# Minibinder mutations against a Streptomyces LysR family transcriptional regulator

Target sequence: MRDGRADVSVVRLPVDQEGLEVRPLFQEPRVVMVPAEHRLAGRSSVTVTDLAGEHLLQDPDAVPEWRDVAVELRGRRRPDVPVVHQVEEKRELVAAKAGVCVLPLSTATVYTRPDVVALPVEGIGPNEVALAWTASRRSPSSTASRRPRQRL

Starting binder: GDEEILEFVEAQYEMMSSRIERLKRYIEENGGPNRELIERNIEILKKRRNRYREVYEELKEEFSQ

Here is the predicted structure of the unmutated complex.
């Protein structure tokens, strides 16, 4: 574990880039998780406006596009509803019909359950994903000269 | 070092390939209600796999300079 610790990873932007090399990879679309019985569940995709009357199980500031159209936030400066942080807890609450939740596609596809459906959402911006590694000196040729060969 | 970074990118490429194949087998074996979403996910994963290949080649060239 200790010797296998990578100093390279895939990250979601923005990150504190001090001391890091950062290489953009791709944008990751976000999806909404809804109960399988939800009126929207049969669609191939939805819009952020379609979600305006739904309750979001996460910090509204994490999804500003929804925050800007949300019916439940009209006339209020802050929500009184609890913010749920763990993805599995969000899935359970969606299945219990307590609300909906916007997640990156990669997160939504790691765990599937028959009573929750993930739908693409138009109008909510994607996450930007990048490769990041420790900004140290370039790996010099001396490393290669010390190792006579590397078996594939 | 540079080799570790290239190995990491190659591993990401292989992981995308594995996910793609798993999803393809899933739709071949199951006629579930989420076929269209899964097919869209496969296309996205293919684009990500291609991007990892591109980044691998770019870094390989940069590190050899």

Every structure and binding verdict here comes from computation, not measurement.

## p.Tyr52Arg + p.Glu62Asp

Problem: I'm curious: does p.Tyr52Arg + p.Glu62Asp hold the target more firmly than the incumbent, the best design so far?

Solution: No, less firmly, by prediction. In the binder's second helix, Tyr52 lies against target Leu25 and Phe26, whereas Arg52 keeps only Leu25, and the binder shifts. Asp62 preserves the salt bridge to target Arg23, so the likelier cost is trading a ring for a charge on a hydrophobic patch. The starting design stays.

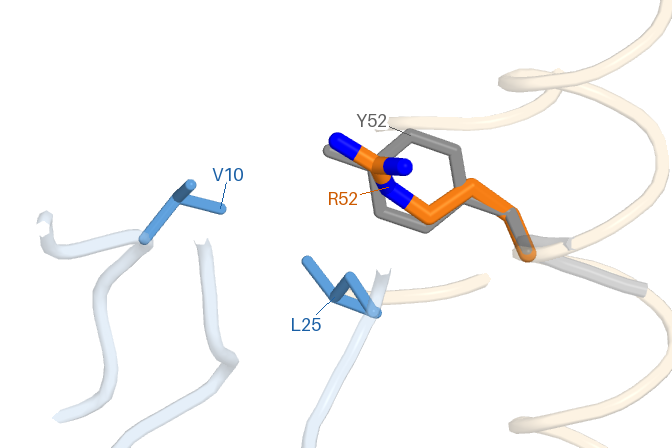
p.Tyr52Arg near target Val10 and Leu25, with the old binder laid onto the new pose (old side chain gray, new orange, target blue). Each close-up shows one of several predicted models, with close polar atoms joined by dashes; only those that persist from model to model count as bonds in the text.

## p.Ile5Tyr + p.Arg51Ile + p.Val55Asp

Problem: Would p.Ile5Tyr + p.Arg51Ile + p.Val55Asp bind less well than the incumbent?

Solution: Yes, far less well in the prediction, which cannot place the candidate reliably. Binder Ile5 normally touches target Val8 and Trp133, binder Arg51 hydrogen-bonds to the backbone of target Pro24 and Leu25, and binder Val55 rests on target Arg23 and Leu25. Tyrosine adds bulk, isoleucine cannot supply those bonds, and aspartate puts charge beside a leucine. Any could contribute, and none is kept.

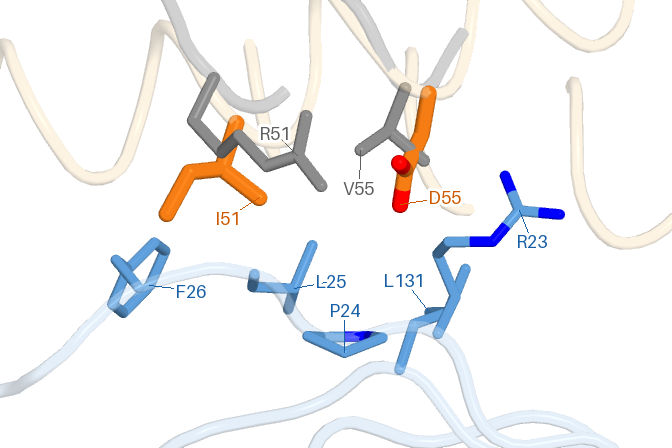
p.Arg51Ile and p.Val55Asp laid onto the earlier pose, with target Arg23 to Phe26 and Leu131.

## p.Val9Met + p.Ile44Thr + p.Leu59Met

Problem: Is p.Val9Met + p.Ile44Thr + p.Leu59Met a stronger binder than the incumbent?

Solution: No, it is predicted to be weaker and is dropped. Binder Met9 still meets target Leu131, and binder Met59 adds target Arg23 and Leu131 to its Trp133 contact. The smaller, polar Thr44, however, only grazes target Leu105, which isoleucine covers. That loss may matter, as may the methionines' flexibility.

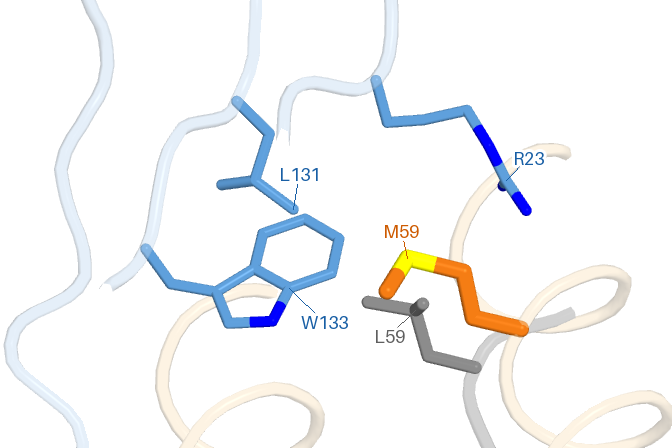
p.Leu59Met with target Arg23, Leu131 and Trp133.

## p.Glu36Pro + p.Ile44Val

Problem: How does p.Glu36Pro + p.Ile44Val alter recognition of the target?

Solution: Predicted recognition is essentially unchanged, so the incumbent stays. Binder position 36 has no lasting target contact either way. Val44 recedes from target Leu105 much as threonine does, suggesting that reduced contact alone does not explain the previous candidate's decline.

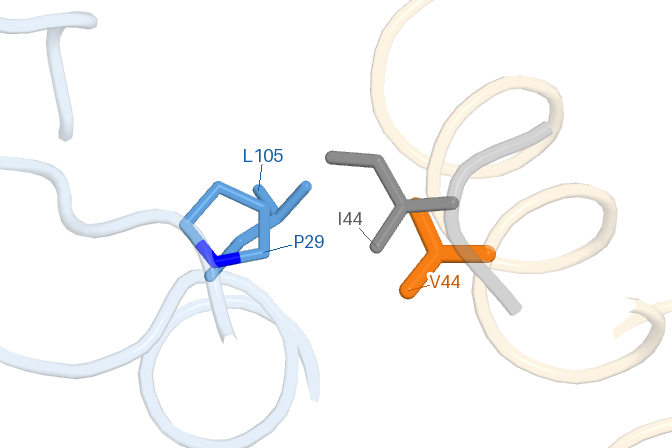
p.Ile44Val with target Pro29 and Leu105.

## p.Asp2Glu + p.Val9Tyr + p.Tyr52Arg

Problem: Which tag fits p.Asp2Glu + p.Val9Tyr + p.Tyr52Arg against the incumbent: better, worse or tie?

Solution: Worse, by a wide predicted margin, with no trustworthy binding arrangement. Binder Asp2 has no steady contact to lose. Tyrosine may crowd the spot where binder Val9 meets target Leu131, while Arg52 again removes the ring from target Leu25 and Phe26. The candidate is discarded.

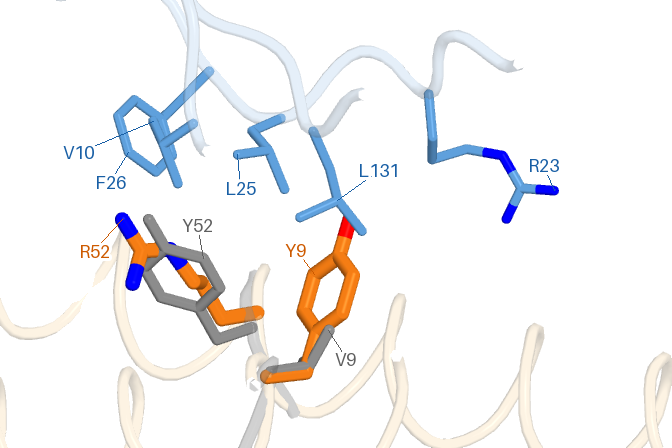
p.Tyr52Arg and p.Val9Tyr laid onto the earlier pose, with target Val10, Arg23, Leu25, Phe26 and Leu131.

## p.Phe8Val + p.Leu37Ile

Problem: I'd welcome your view: does p.Phe8Val + p.Leu37Ile grip the target more firmly than the incumbent?

Solution: No, about as firmly in the model, and neither mutation is kept. In the binder's first helix, Phe8 spans target Val8, Ser9, Val10 and Leu131, while valine reaches only Val8. Binder Ile37 retains target Pro120 and exchanges Ala118 for Leu105. The contacts do not explain why losing the ring costs so little.

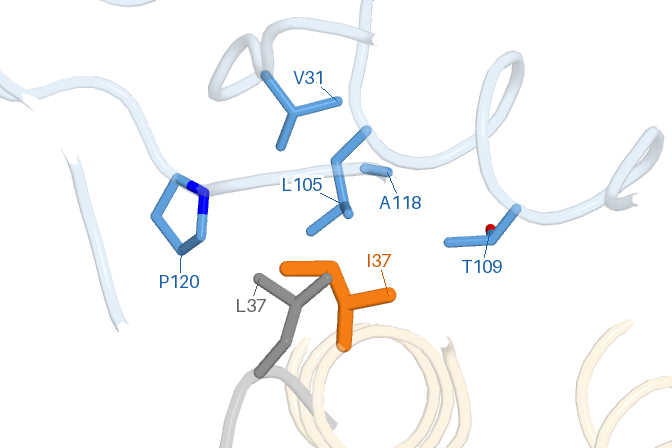
p.Leu37Ile with target Val31, Leu105, Thr109, Ala118 and Pro120.

## p.Arg51Asn + p.Tyr52Phe + p.Val55Phe

Problem: Would p.Arg51Asn + p.Tyr52Phe + p.Val55Phe bind less well than the incumbent?

Solution: Yes, predicted binding falls sharply, and the incumbent stays. The short binder Asn51 loses arginine's backbone hydrogen bonds and merely brushes target Leu25 and Phe26. Phe52 keeps tyrosine's contacts, and Phe55 additionally reaches target Leu131. The binder shifts, separating its Glu58 from target Arg23 and its Leu59 from target Trp133. Lost bonds at 51 and added bulk at 55 are both plausible causes.

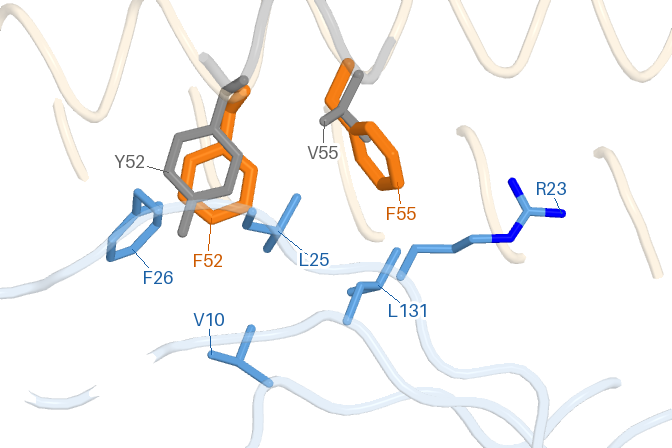
p.Val55Phe and p.Tyr52Phe with target Val10, Arg23, Leu25, Phe26 and Leu131.

## p.Phe8Leu + p.Arg48His + p.Arg51Trp

Problem: Is p.Phe8Leu + p.Arg48His + p.Arg51Trp a stronger binder than the incumbent?

Solution: No, it is predicted to be much weaker, its placement is uncertain, and it is rejected. Binder position 8 has already tolerated shrinking, so suspicion falls on the arginines. Binder Arg48 lies on target Phe26 and pairs with Glu28, a salt bridge that histidine is unlikely to sustain. Tryptophan at 51 is rigid and probably cannot reproduce arginine's backbone bonds.

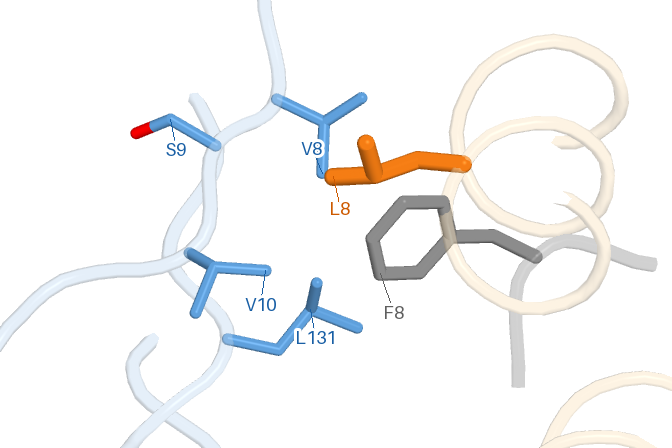
p.Phe8Leu with target Val8, Ser9, Val10 and Leu131.

## p.Ile5Val + p.Ile44Leu

Problem: How does p.Ile5Val + p.Ile44Leu alter recognition of the target?

Solution: Modelled recognition stays about the same, as both sites apparently accept similar hydrophobic side chains. Binder Val5 keeps target Val8 and Trp133, and binder Leu44 touches target Pro29 as well as Leu105. Neither mutation is adopted.

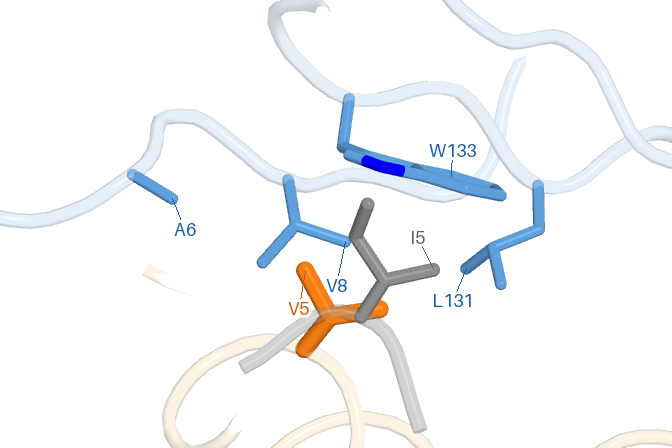
p.Ile5Val with target Ala6, Val8, Leu131 and Trp133.

## p.Asp2Glu + p.Glu36Asp + p.Asn41Gln

Problem: Against the incumbent, is p.Asp2Glu + p.Glu36Asp + p.Asn41Gln better, worse or a tie?

Solution: A predicted tie, leaving the incumbent in place. Binder positions 2 and 36 remain acidic and without steady target contacts. In the second helix, Gln41 lengthens the amide side chain but leans on target Leu105 just as asparagine does.

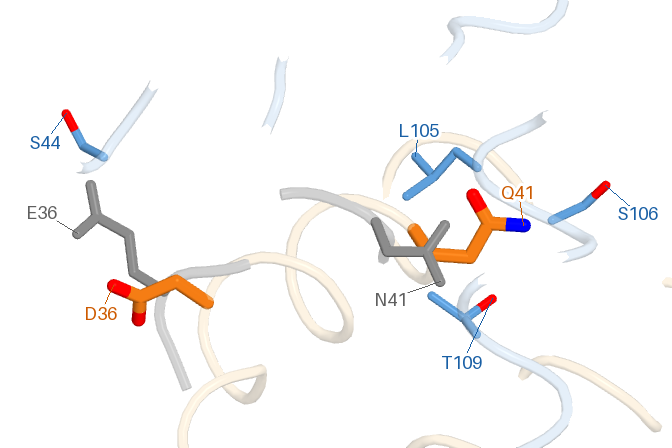
p.Asn41Gln and p.Glu36Asp with target Ser44, Leu105, Ser106 and Thr109.

## p.Arg51Phe + p.Phe63Met

Problem: I wonder, does p.Arg51Phe + p.Phe63Met hold the target more firmly than the incumbent?

Solution: No, far less firmly by prediction, and no dependable complex emerges. Binder Phe63 only skims target Trp133 and Arg138, making position 51 the main suspect. A phenyl ring cannot donate hydrogen bonds to the backbone of target Pro24 and Leu25. Both mutations are dropped.

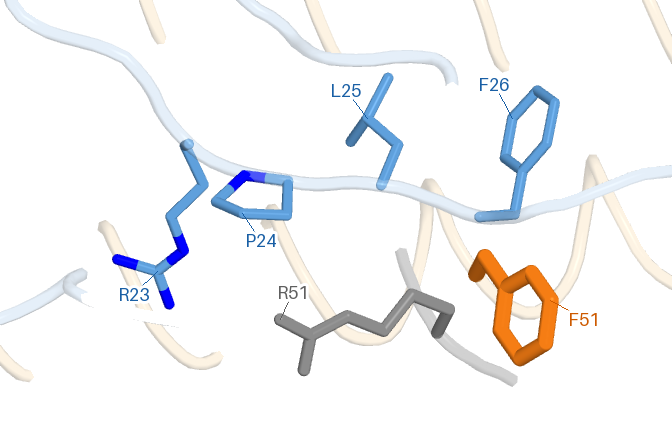
p.Arg51Phe with target Arg23, Pro24, Leu25 and Phe26.

## p.Ile5Val + p.Glu36Asp + p.Glu62Lys

Problem: Would p.Ile5Val + p.Glu36Asp + p.Glu62Lys bind less well than the incumbent?

Solution: No, it is expected to bind about as well, and the incumbent stays. Binder Val5 again preserves its contacts, and Asp36 has no steady partner. Near the binder's C-terminus, Lys62 abandons the salt bridge to target Arg23 and grazes Glu21. That bridge seems dispensable, perhaps because binder Glu58 also pairs with the same arginine.

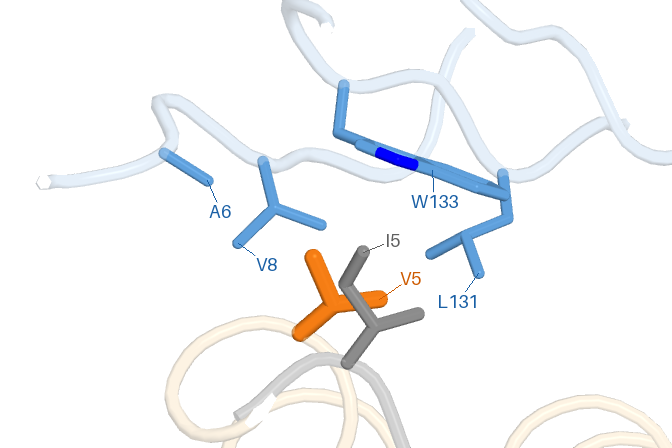
p.Ile5Val with target Ala6, Val8, Leu131 and Trp133.

## p.Leu45His + p.Arg48Met

Problem: Is p.Leu45His + p.Arg48Met a stronger binder than the incumbent?

Solution: Yes, it is predicted to be stronger and becomes the incumbent. Midway along the binder's second helix, His45 reaches target Ser106, where leucine has no steady contact. Met48 gives up the salt bridge but still lies against target Phe26 and Glu28, adding Ser106. Binder Ile44 also gains target Pro29. Broader packing may outweigh the lost charge pair, though neither mutation is tested alone.

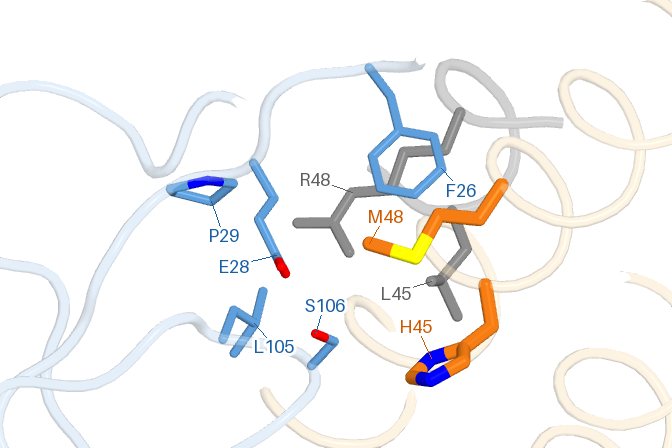
p.Arg48Met and p.Leu45His with target Phe26, Glu28, Pro29, Leu105 and Ser106.

## p.Lys60Val + p.Glu62Tyr

Problem: How does p.Lys60Val + p.Glu62Tyr alter recognition of the target?

Solution: Predicted recognition hardly changes, and neither mutation carries forward. Binder position 60 makes no sustained contact before or after. Binder Tyr62 replaces the salt bridge with light touches on target Glu21 and Arg23, further evidence that this position need not be acidic.

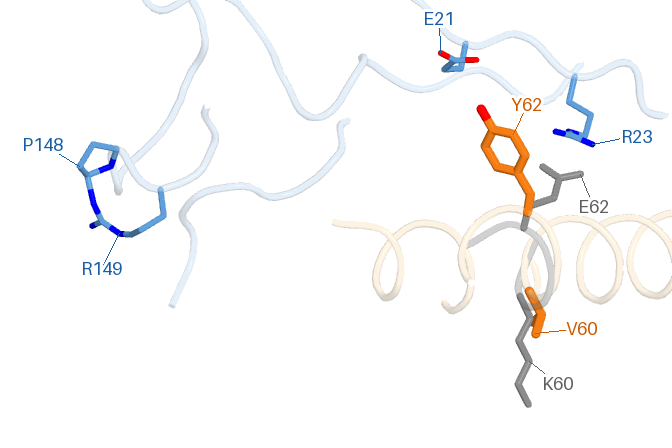
p.Glu62Tyr and p.Lys60Val with target Glu21, Arg23, Pro148 and Arg149.

## p.Asn34Phe + p.Asn41Gln + p.Ser64Ala

Problem: Should p.Asn34Phe + p.Asn41Gln + p.Ser64Ala be tagged better, worse or tie against the incumbent?

Solution: Better, by prediction, so all these mutations carry forward. In the binder's loop, Asn34 only brushes the target, whereas Phe34 settles on the hydrophobic target residues Ala36, Ala41 and Val117. Binder Asn41 hydrogen-bonds to target Thr109 in the incumbent; Gln41 instead bonds to the backbone of target Ala118 and touches Leu105. Binder position 64 stays uninvolved.

The binder shifts, bringing its Arg19 to target Ser106 and its Leu23 to target Thr109, while its Tyr26 loses a hydrogen bond to target Thr112. The new ring is an appealing explanation, since Gln41 appears in an earlier tie, but glutamine may contribute in this altered setting.

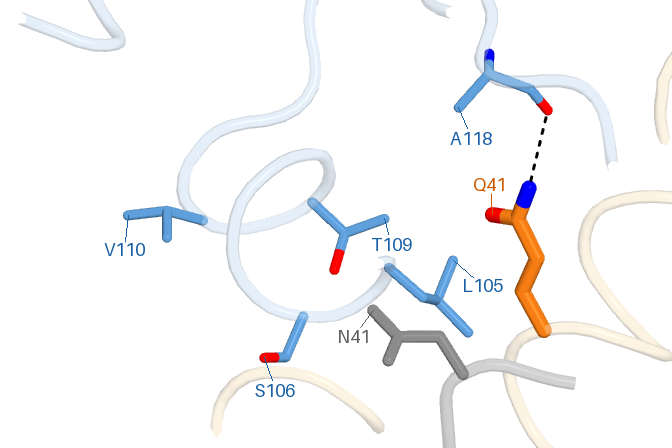
p.Asn41Gln with target Leu105, Ser106, Thr109, Val110 and Ala118.

## p.Asp2Glu + p.Tyr26Phe

Problem: In your view, does p.Asp2Glu + p.Tyr26Phe grip the target more firmly than the incumbent?

Solution: No, about as firmly in the model, so the incumbent stays. Binder position 2 still has no steady partner. In the first helix, Phe26 keeps tyrosine's contact with target Pro114 and adds Thr112 and Arg113 in the same loop. The hydroxyl appears unnecessary here.

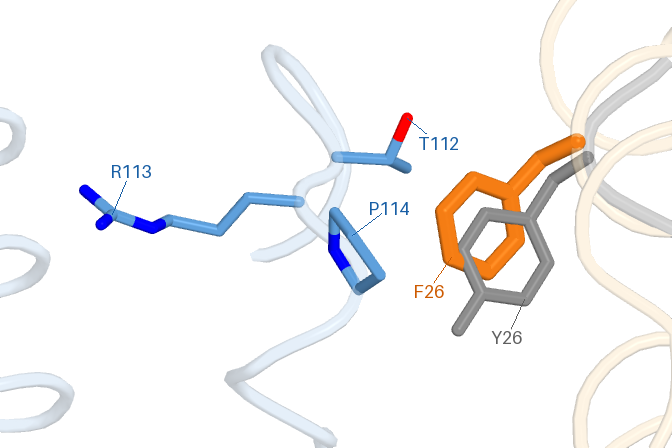
p.Tyr26Phe with target Thr112, Arg113 and Pro114.

## p.Arg19Ile + p.Leu23Lys + p.Pro33Leu

Problem: Would p.Arg19Ile + p.Leu23Lys + p.Pro33Leu bind less well than the incumbent?

Solution: No, about as well by prediction, and the candidate is set aside. Binder Ile19 loses arginine's hydrogen bond to the backbone of target Ser106, while binder Lys23 adds one to target Thr109, possibly compensating. Position 33, in the binder's loop, has no lasting contact either way.

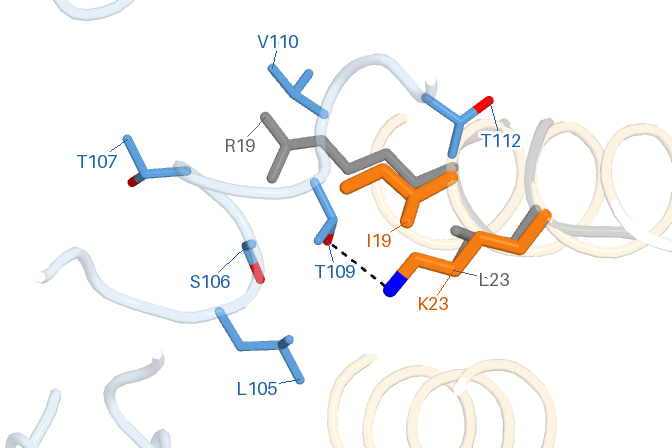
p.Arg19Ile and p.Leu23Lys with target Leu105, Ser106, Thr107, Thr109, Val110 and Thr112.

## p.Met15Arg + p.Arg40Trp

Problem: Is p.Met15Arg + p.Arg40Trp a stronger binder than the incumbent?

Solution: No, it is predicted to be roughly equivalent and is not adopted. Binder position 15 makes no steady contact. Binder Arg40 only grazes target Ser44, whereas Trp40 covers the hydrophobic target residues Pro29, Val31, Leu105 and Pro120. Meanwhile, binder Gln12, Arg22 and Leu23 lose contacts along the first helix, which may cancel the gain.

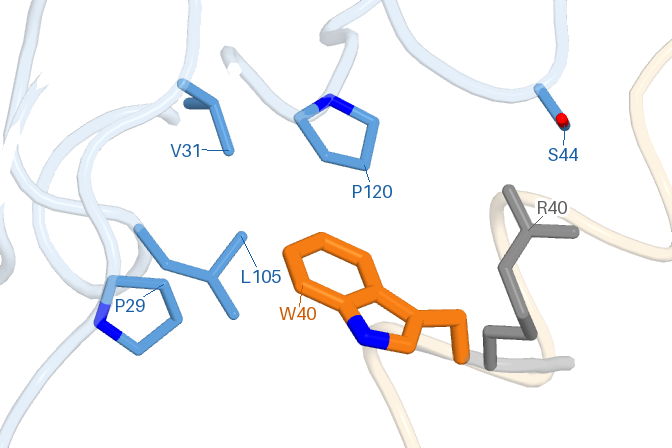
p.Arg40Trp with target Pro29, Val31, Ser44, Leu105 and Pro120.

## The resulting design

The best design carries p.Asn34Phe + p.Asn41Gln + p.Leu45His + p.Arg48Met + p.Ser64Ala. It has a confidently modelled interface and is predicted to bind far better than the starting design.

Final binder: GDEEILEFVEAQYEMMSSRIERLKRYIEENGGPFRELIERQIEIHKKMRNRYREVYEELKEEFAQ

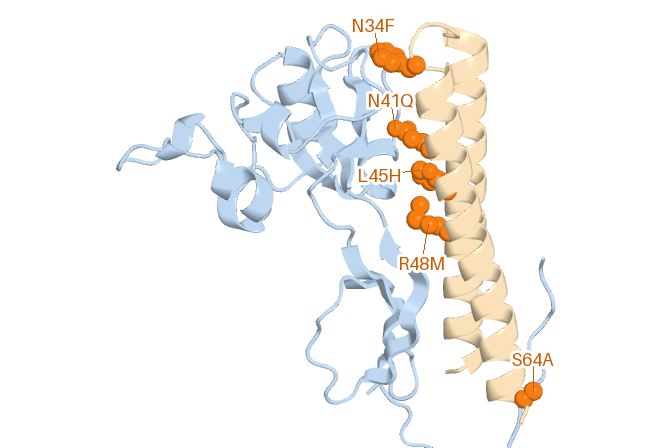
The whole final complex, with the target pale blue, the binder pale orange and side chains that differ from the start as orange spheres.

## What this target wants from a binder

The predictions favor holding the target strand from Arg23 to Phe26 with binder Arg51 for backbone hydrogen bonds, an aromatic ring at 52 and a compact hydrophobic residue at 55. Every candidate replacing Arg51 fares far worse, though always alongside other mutations. Binder Glu58 pairs with target Arg23, and hydrophobic binder residues at 5, 8, 9 and 59 cover target Val8, Val10, Leu131 and Trp133.

The predicted gains come from extending the interface. Binder His45 and Met48 arrive together, and in the final model they cover target Phe26, Glu28, Leu105, Ser106 and Thr109. Binder Phe34 and Gln41 also arrive together, providing a ring for the hydrophobic patch at target Val117 and an amide for the backbone of target Ala118.

Binder positions 2, 36 and 62 tolerate the changes that appear in ties, as do 5 and 44 when kept aliphatic. The predictions argue against losing Arg51 and, more tentatively, against charges at binder positions 52 and 55 or bulky rings at 5, 9 and 55. Extra contact at one spot need not improve predicted binding when contacts elsewhere slip.